Scientist: The starting design is a 63-residue minibinder against an RNA-directed DNA polymerase from Araneoidea, possibly a single domain of it.

Target: MFLADTLSRAFPVNETVRDDPEMLNIVHTVSKHLPMIERRLAQFKKETELDPELKIVVKYIKEGWPKSYKSVDNSVKTYYKIKNNLYIQERLLFSNEKLIVPYSLRKYMLKLIHEAHFGIEKCEKRAREIMYWPGMNSDIETVVSECVICEKF

Starting binder: MRRRARRRRRRRRRRLIAARLFLAYMDKLEDFREARKSGSSDADDIRVQLEEILDAIERLQSS

The two are predicted to dock like this:
Amino acid sequence: MFLADTLSRAFPVNETVRDDPEMLNIVHTVSKHLPMIERRLAQFKKETELDPELKIVVKYIKEGWPKSYKSVDNSVKTYYKIKNNLYIQERLLFSNEKLIVPYSLRKYMLKLIHEAHFGIEKCEKRAREIMYWPGMNSDIETVVSECVICEKF
Amino acid sequence: MRRRARRRRRRRRRRLIAARLFLAYMDKLEDFREARKSGSSDADDIRVQLEEILDAIERLQSS
């Protein structure tokens, strides 16, 4: 059912998962939230494939980067600087260990990080550890500095 | 060589799991915000679920 594709890819069927209590807890947590995970993941895959800049980056990853920075498409020169960290897994783009957020989803991500800033202390820390896009730190600082709640003083 | 490739594959798989959990966290956080604004009694249950997801992410990244 809804567990088959995501869980089997994330947790290969083997004895290691069944014998590891911490991994078993993680499997149960993923299973509990699987419908939301699948919906959001499909959104990220779709928006990554539609993103004009990420299309170019994915093409460079698959076919090779230009030999020089000057030859790189101007819109993705920031990705050239980290090209050795980039890879594709399951139709998603990663920089090392961080999921690259397509442009269309960045405002939504910033909104959630900002709202967690006032209620759940660890969300921003976790977002910075899991997600990436060029200028992400600056975008977070801008959203915080322009907070309407803070400005009512 | 094969052990190093296995460890790299495991790390990438764990990172994908962590990303998946954070995406669930994002949706639950939106539910939490709406529950708080409407004064719903569900807000406390949602907060517990948010903490469970963050704890799972932390355990996954530290292991």

How does it sit?

Colleague: Its first helix lies across a largely hydrophobic surface that includes target Phe44, Leu99 and Ile130. The second adds contacts around target Ile26, His33 and Arg126. All structures and outcomes here are computed, with the predicted interface judged in place of any measurement.

Scientist: What about R11I? Binder Arg11, in the first helix, only grazes target Glu97.

Colleague: It is predicted to be harmless. Isoleucine finds no lasting partner, and the arginine probably contributed little. The starting design remains the incumbent.

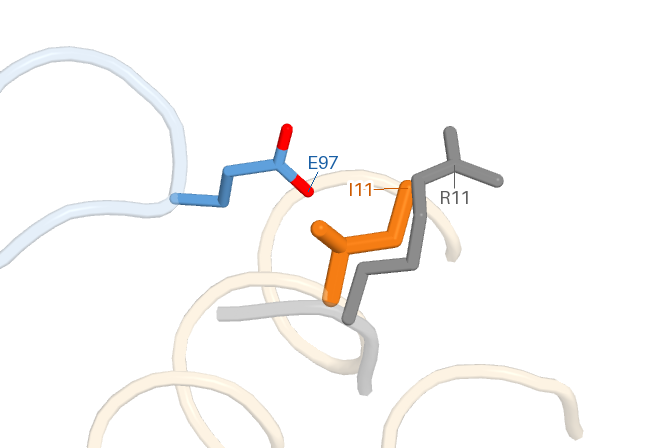
R11I beside target Glu97, with the old side chain gray, the new one orange and target residues blue. Throughout, dashed lines are the polar contacts of just the one model drawn; some don't hold up in repeat predictions, and the text doesn't count them.

Scientist: And R59K, in the second helix, where arginine brushes target Glu22 and Asn25?

Colleague: Harmless, by prediction, and not kept. Lysine preserves the charge and the same faint contacts.

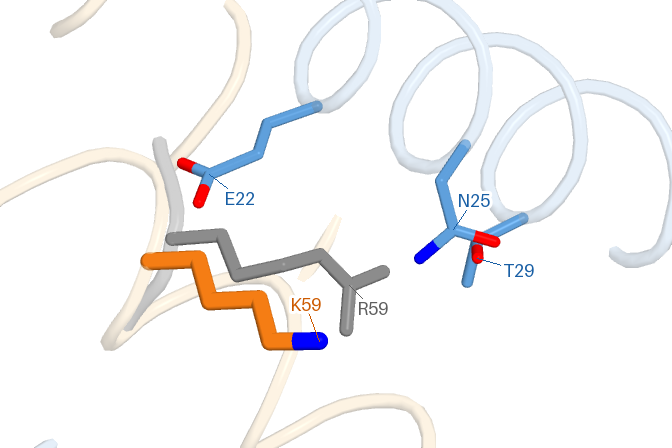
R59K with target Glu22, Asn25 and Thr29.

Scientist: E52S replaces a second-helix glutamate that forms a salt bridge with target Lys32.

Colleague: The prediction is neutral, so the incumbent stays. Serine loses the bridge, while binder Arg36 gains a hydrogen bond to the backbone of target Phe118. Either that compensates or the bridge is worth little.

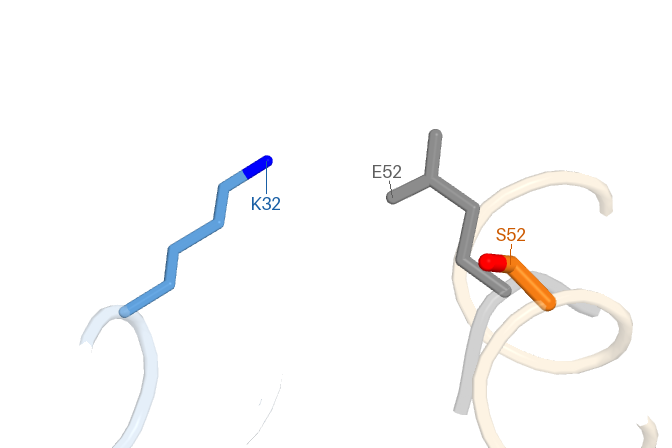
E52S near target Lys32.

Scientist: Binder Glu30 rests against target Tyr108 and hydrogen-bonds to it. How does E30M fare?

Colleague: This variant is predicted to be harmless and is set aside. Methionine leans on target Leu112 instead, apparently an even trade of polar for hydrophobic contact.

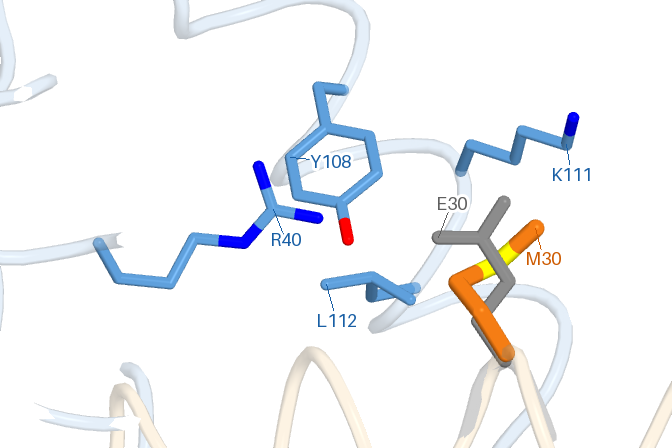
E30M among target Arg40, Tyr108, Lys111 and Leu112.

Scientist: R15Y changes a first-helix arginine that is salt-bridged to target Glu97.

Colleague: That is predicted to be helpful, and it becomes the incumbent. Tyrosine lies against both Asn96 and Glu97 of the target. A broad ring probably covers this loop better than a flexible charged chain does.

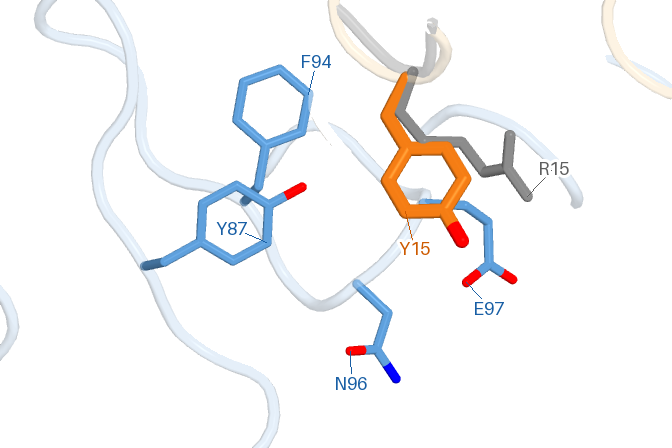
R15Y with target Tyr87, Phe94, Asn96 and Glu97.

Scientist: What about R33F? That first-helix arginine pairs with target Glu115 and sits near target Lys111.

Colleague: The prediction calls it helpful, so it joins R15Y in the incumbent. Phenylalanine contacts target Glu115 and Ala116. Extra nonpolar contact and relief from the like charge of Lys111 plausibly outweigh the lost salt bridge.

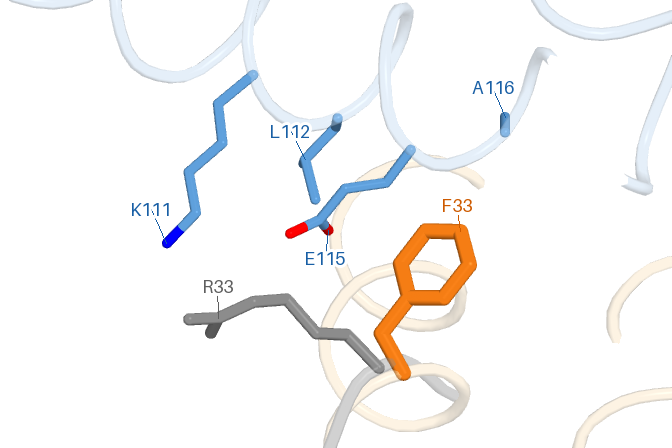
R33F with target Lys111, Leu112, Glu115 and Ala116.

Scientist: E58A removes the second helix's salt bridge to target Arg126.

Colleague: It comes out harmless in prediction and isn't adopted. Alanine hardly reaches Arg126, but binder Leu54 settles against it, perhaps making up the difference.

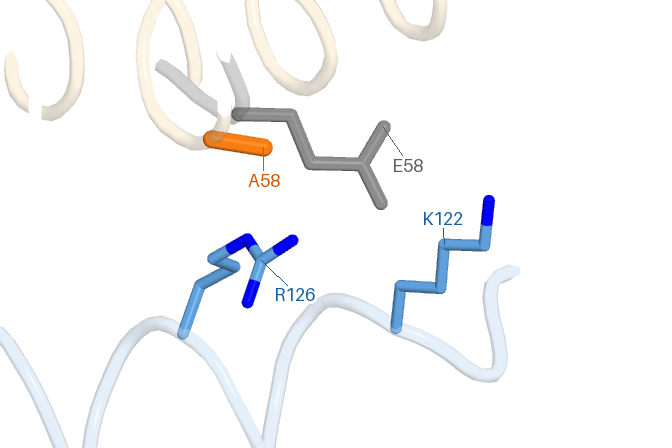
E58A near target Lys122 and Arg126.

Scientist: In the incumbent, binder Arg59 now bridges to target Glu22 and hydrogen-bonds to target Asn25. What does R59S do?

Colleague: No real change is predicted, and the incumbent holds. Serine gives up both interactions and touches target Ile26, suggesting those polar links are dispensable.

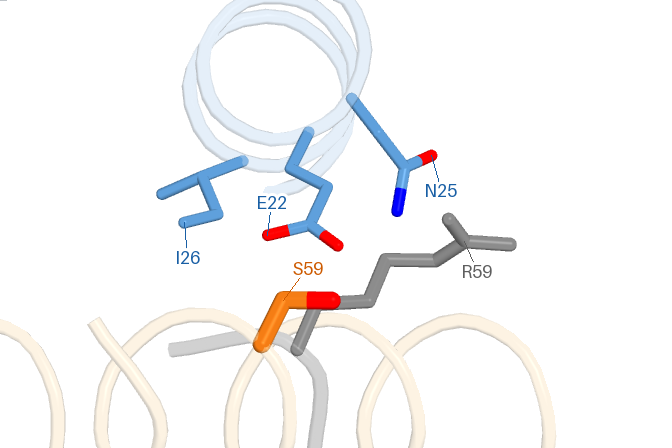
R59S with target Glu22, Asn25 and Ile26.

Scientist: Binder Leu16 nestles against target Gln89, Glu90 and Phe94. And L16W?

Colleague: It is predicted to be very harmful, and is dropped. Tryptophan reaches target Leu41 and Leu92 but leaves Gln89, and binder Arg20 loses its salt bridge to target Glu90. The bulky ring likely forces its neighbours out of position.

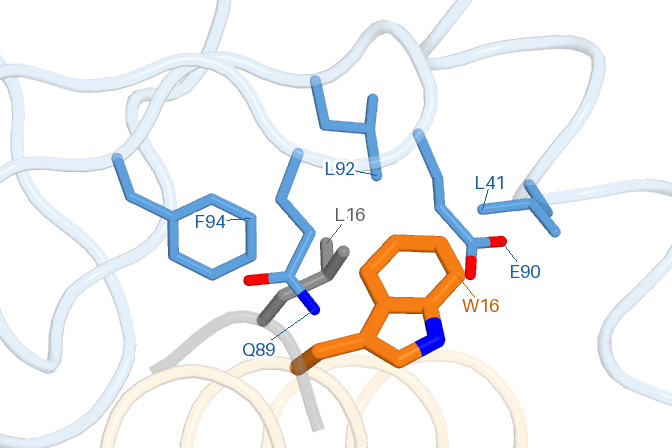
L16W among target Leu41, Gln89, Glu90, Leu92 and Phe94.

Scientist: R59I replaces that same arginine facing target Glu22 and Asn25.

Colleague: Another variant predicted to be harmless and left behind. Isoleucine touches target Glu22 and Ile26. With lysine, serine and isoleucine all tolerated, this position seems to have little preference.

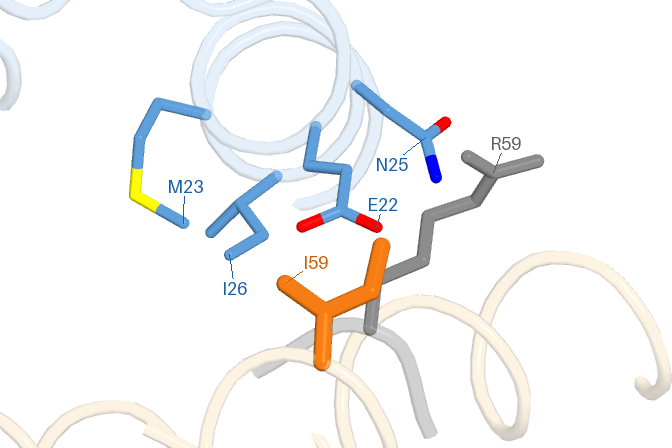
R59I with target Glu22, Met23, Asn25 and Ile26.

Scientist: Binder Arg12 lies along target Tyr87, with a backbone hydrogen bond to target Gln89. What follows from R12A?

Colleague: Prediction marks it as strongly harmful, so arginine stays. Alanine still touches Tyr87, but the hydrogen bond goes, as does binder Leu16's contact with Gln89. Since alanine has the same backbone, the long side chain presumably holds this stretch in place.

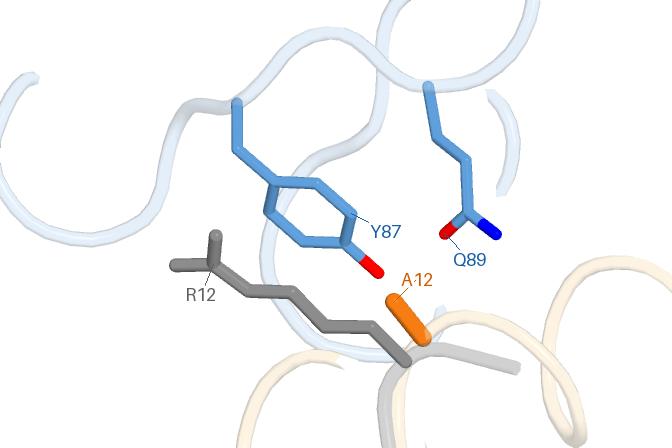
R12A beside target Tyr87 and Gln89.

Scientist: And K28L, where the first-helix lysine leans on target Met36?

Colleague: Its predicted effect is neutral, and it isn't kept. Leucine touches the same methionine, probably doing what lysine's carbon chain already did.

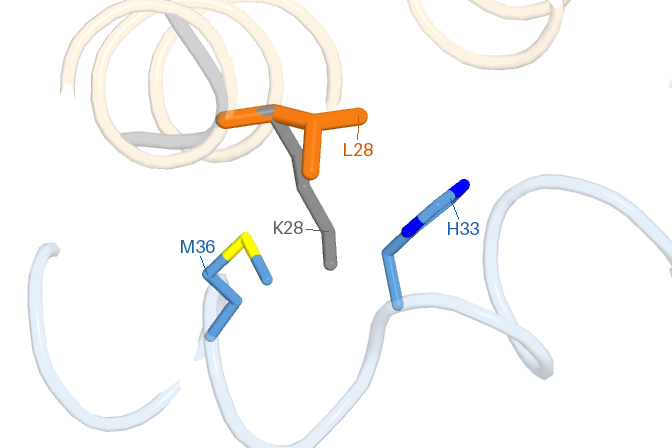
K28L with target His33 and Met36.

Scientist: Binder Phe32 sits against target Ile120 in the incumbent. How about F32T?

Colleague: That edit is predicted to be harmful and is discarded. Threonine holds no stable contact, likely being too short. Binder Leu50 takes up contact with Ile120, apparently without replacing the ring.

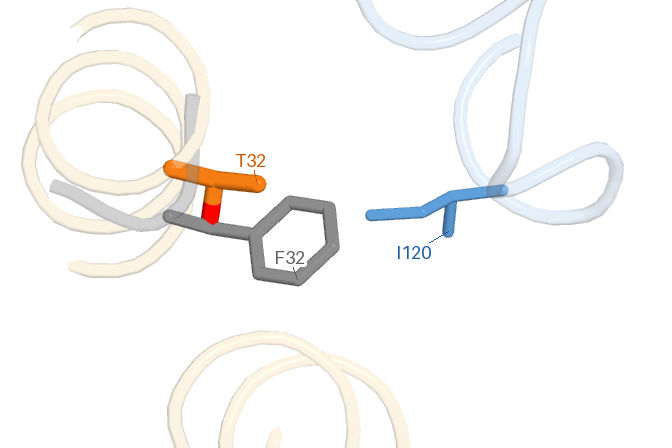
F32T near target Ile120.

Scientist: F22G changes a binder ring lying among target Arg126, Ala127, Ile130 and Met131.

Colleague: Harmful, the prediction says, so phenylalanine remains. Glycine only skims Ile130. It probably leaves this hydrophobic patch underfilled, and its flexibility may also weaken the helix.

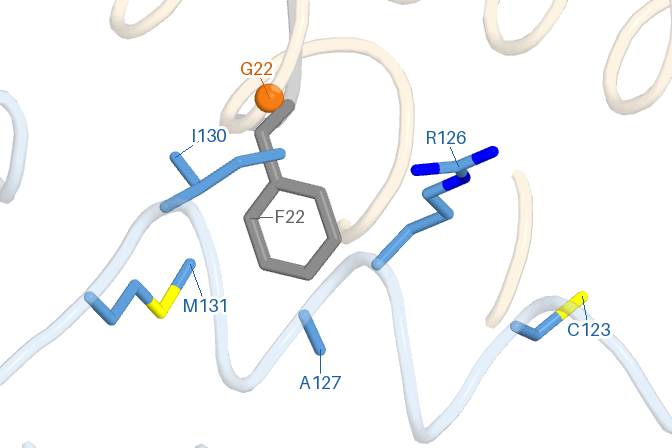
F22G with target Cys123, Arg126, Ala127, Ile130 and Met131.

Scientist: Binder Glu30 now bridges to target Arg40 as well as contacting target Tyr108 and Leu112. What about reversing its charge with E30K?

Colleague: The reversal is predicted to be harmless, leaving the incumbent unchanged. Lysine makes only glancing contact with Tyr108 and Leu112, while binder Asp27 picks up a hydrogen bond to Tyr108. As with methionine, the glutamate appears replaceable.

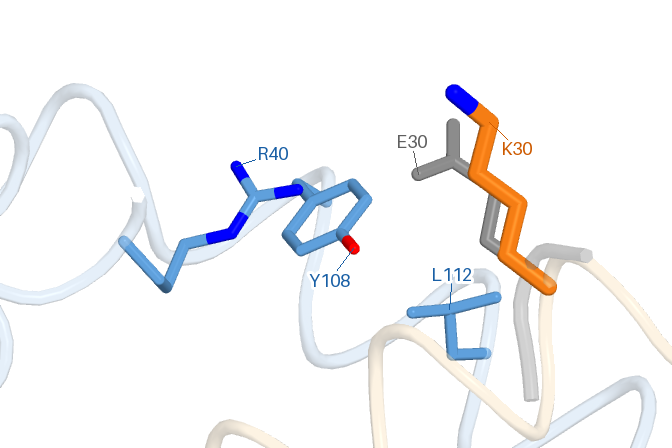
E30K with target Arg40, Tyr108 and Leu112.

Scientist: Binder Ala19 faces target Phe94 and Leu99. How does A19V do?

Colleague: It is rejected, being predicted to be severely harmful. Valine keeps Leu99 but loses Phe94, and binder Tyr15 and Leu16 shift their contacts. The space seems too tight for a branched side chain, and valine also suits helices less well than alanine.

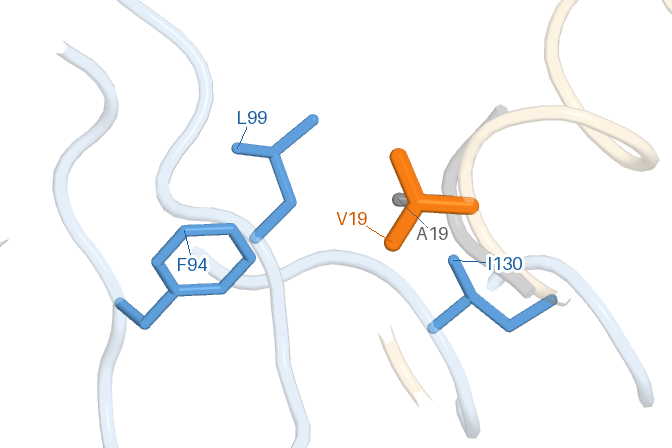
A19V with target Phe94, Leu99 and Ile130.

Scientist: And L23F? The binder's leucine sits among target Arg40, Leu41, Phe44 and Met131.

Colleague: This one is predicted to be helpful and becomes the incumbent. Phenylalanine keeps those partners and also reaches target Leu99, while binder Phe22 gains target Met109. The pocket appears to have spare room that the ring fills.

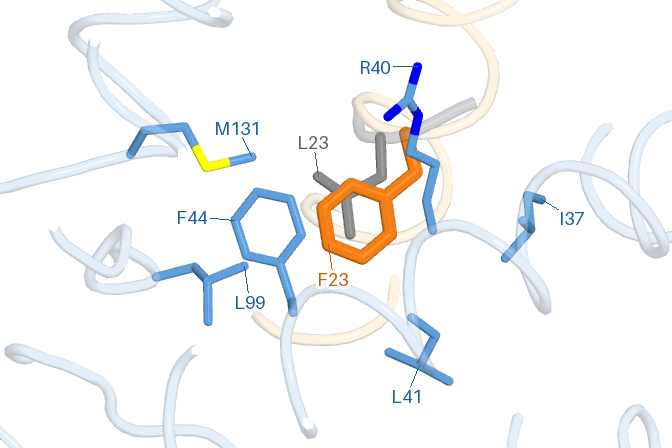
L23F among target Ile37, Arg40, Leu41, Phe44, Leu99 and Met131.

Scientist: Which design is best overall?

Colleague: The one carrying R15Y/L23F/R33F, which is predicted to be far better than the start, with a confidently modelled interface.

Final binder: MRRRARRRRRRRRRYLIAARLFFAYMDKLEDFFEARKSGSSDADDIRVQLEEILDAIERLQSS

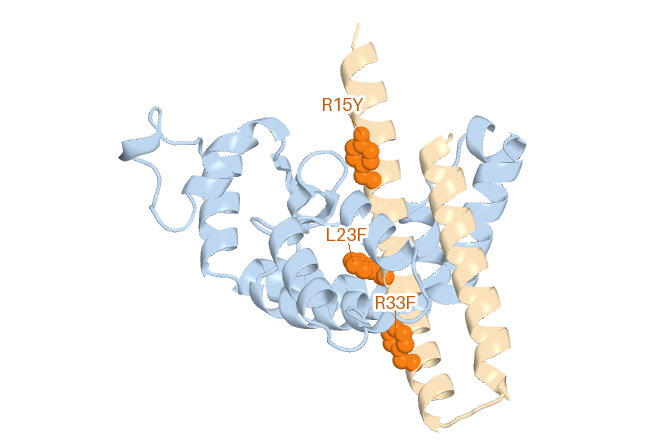
The final complex, with the target pale blue, the binder pale orange and the side chains that differ from the start as orange spheres.

Scientist: So what does this target want from a binder?

Colleague: The predictions favor aromatic side chains along the binder's first helix: Phe22 against target Ile130 and Met131, Phe23 in the pocket by target Phe44 and Leu99, Tyr15 on the target's Asn96 and Glu97 loop, Phe32 on target Ile120, and Phe33 by target Ala116. They also favor a long Arg12 along target Tyr87, a moderately sized Leu16 and a small Ala19.

They argue against adding bulk at binder positions 16 and 19, or trimming 12, 22 and 32. Binder positions 11, 28, 30, 52, 58 and 59 tolerate the edits tried individually, even where salt bridges are lost. Overall, the predictions favor side chains sized to their space over preserving every charge pair.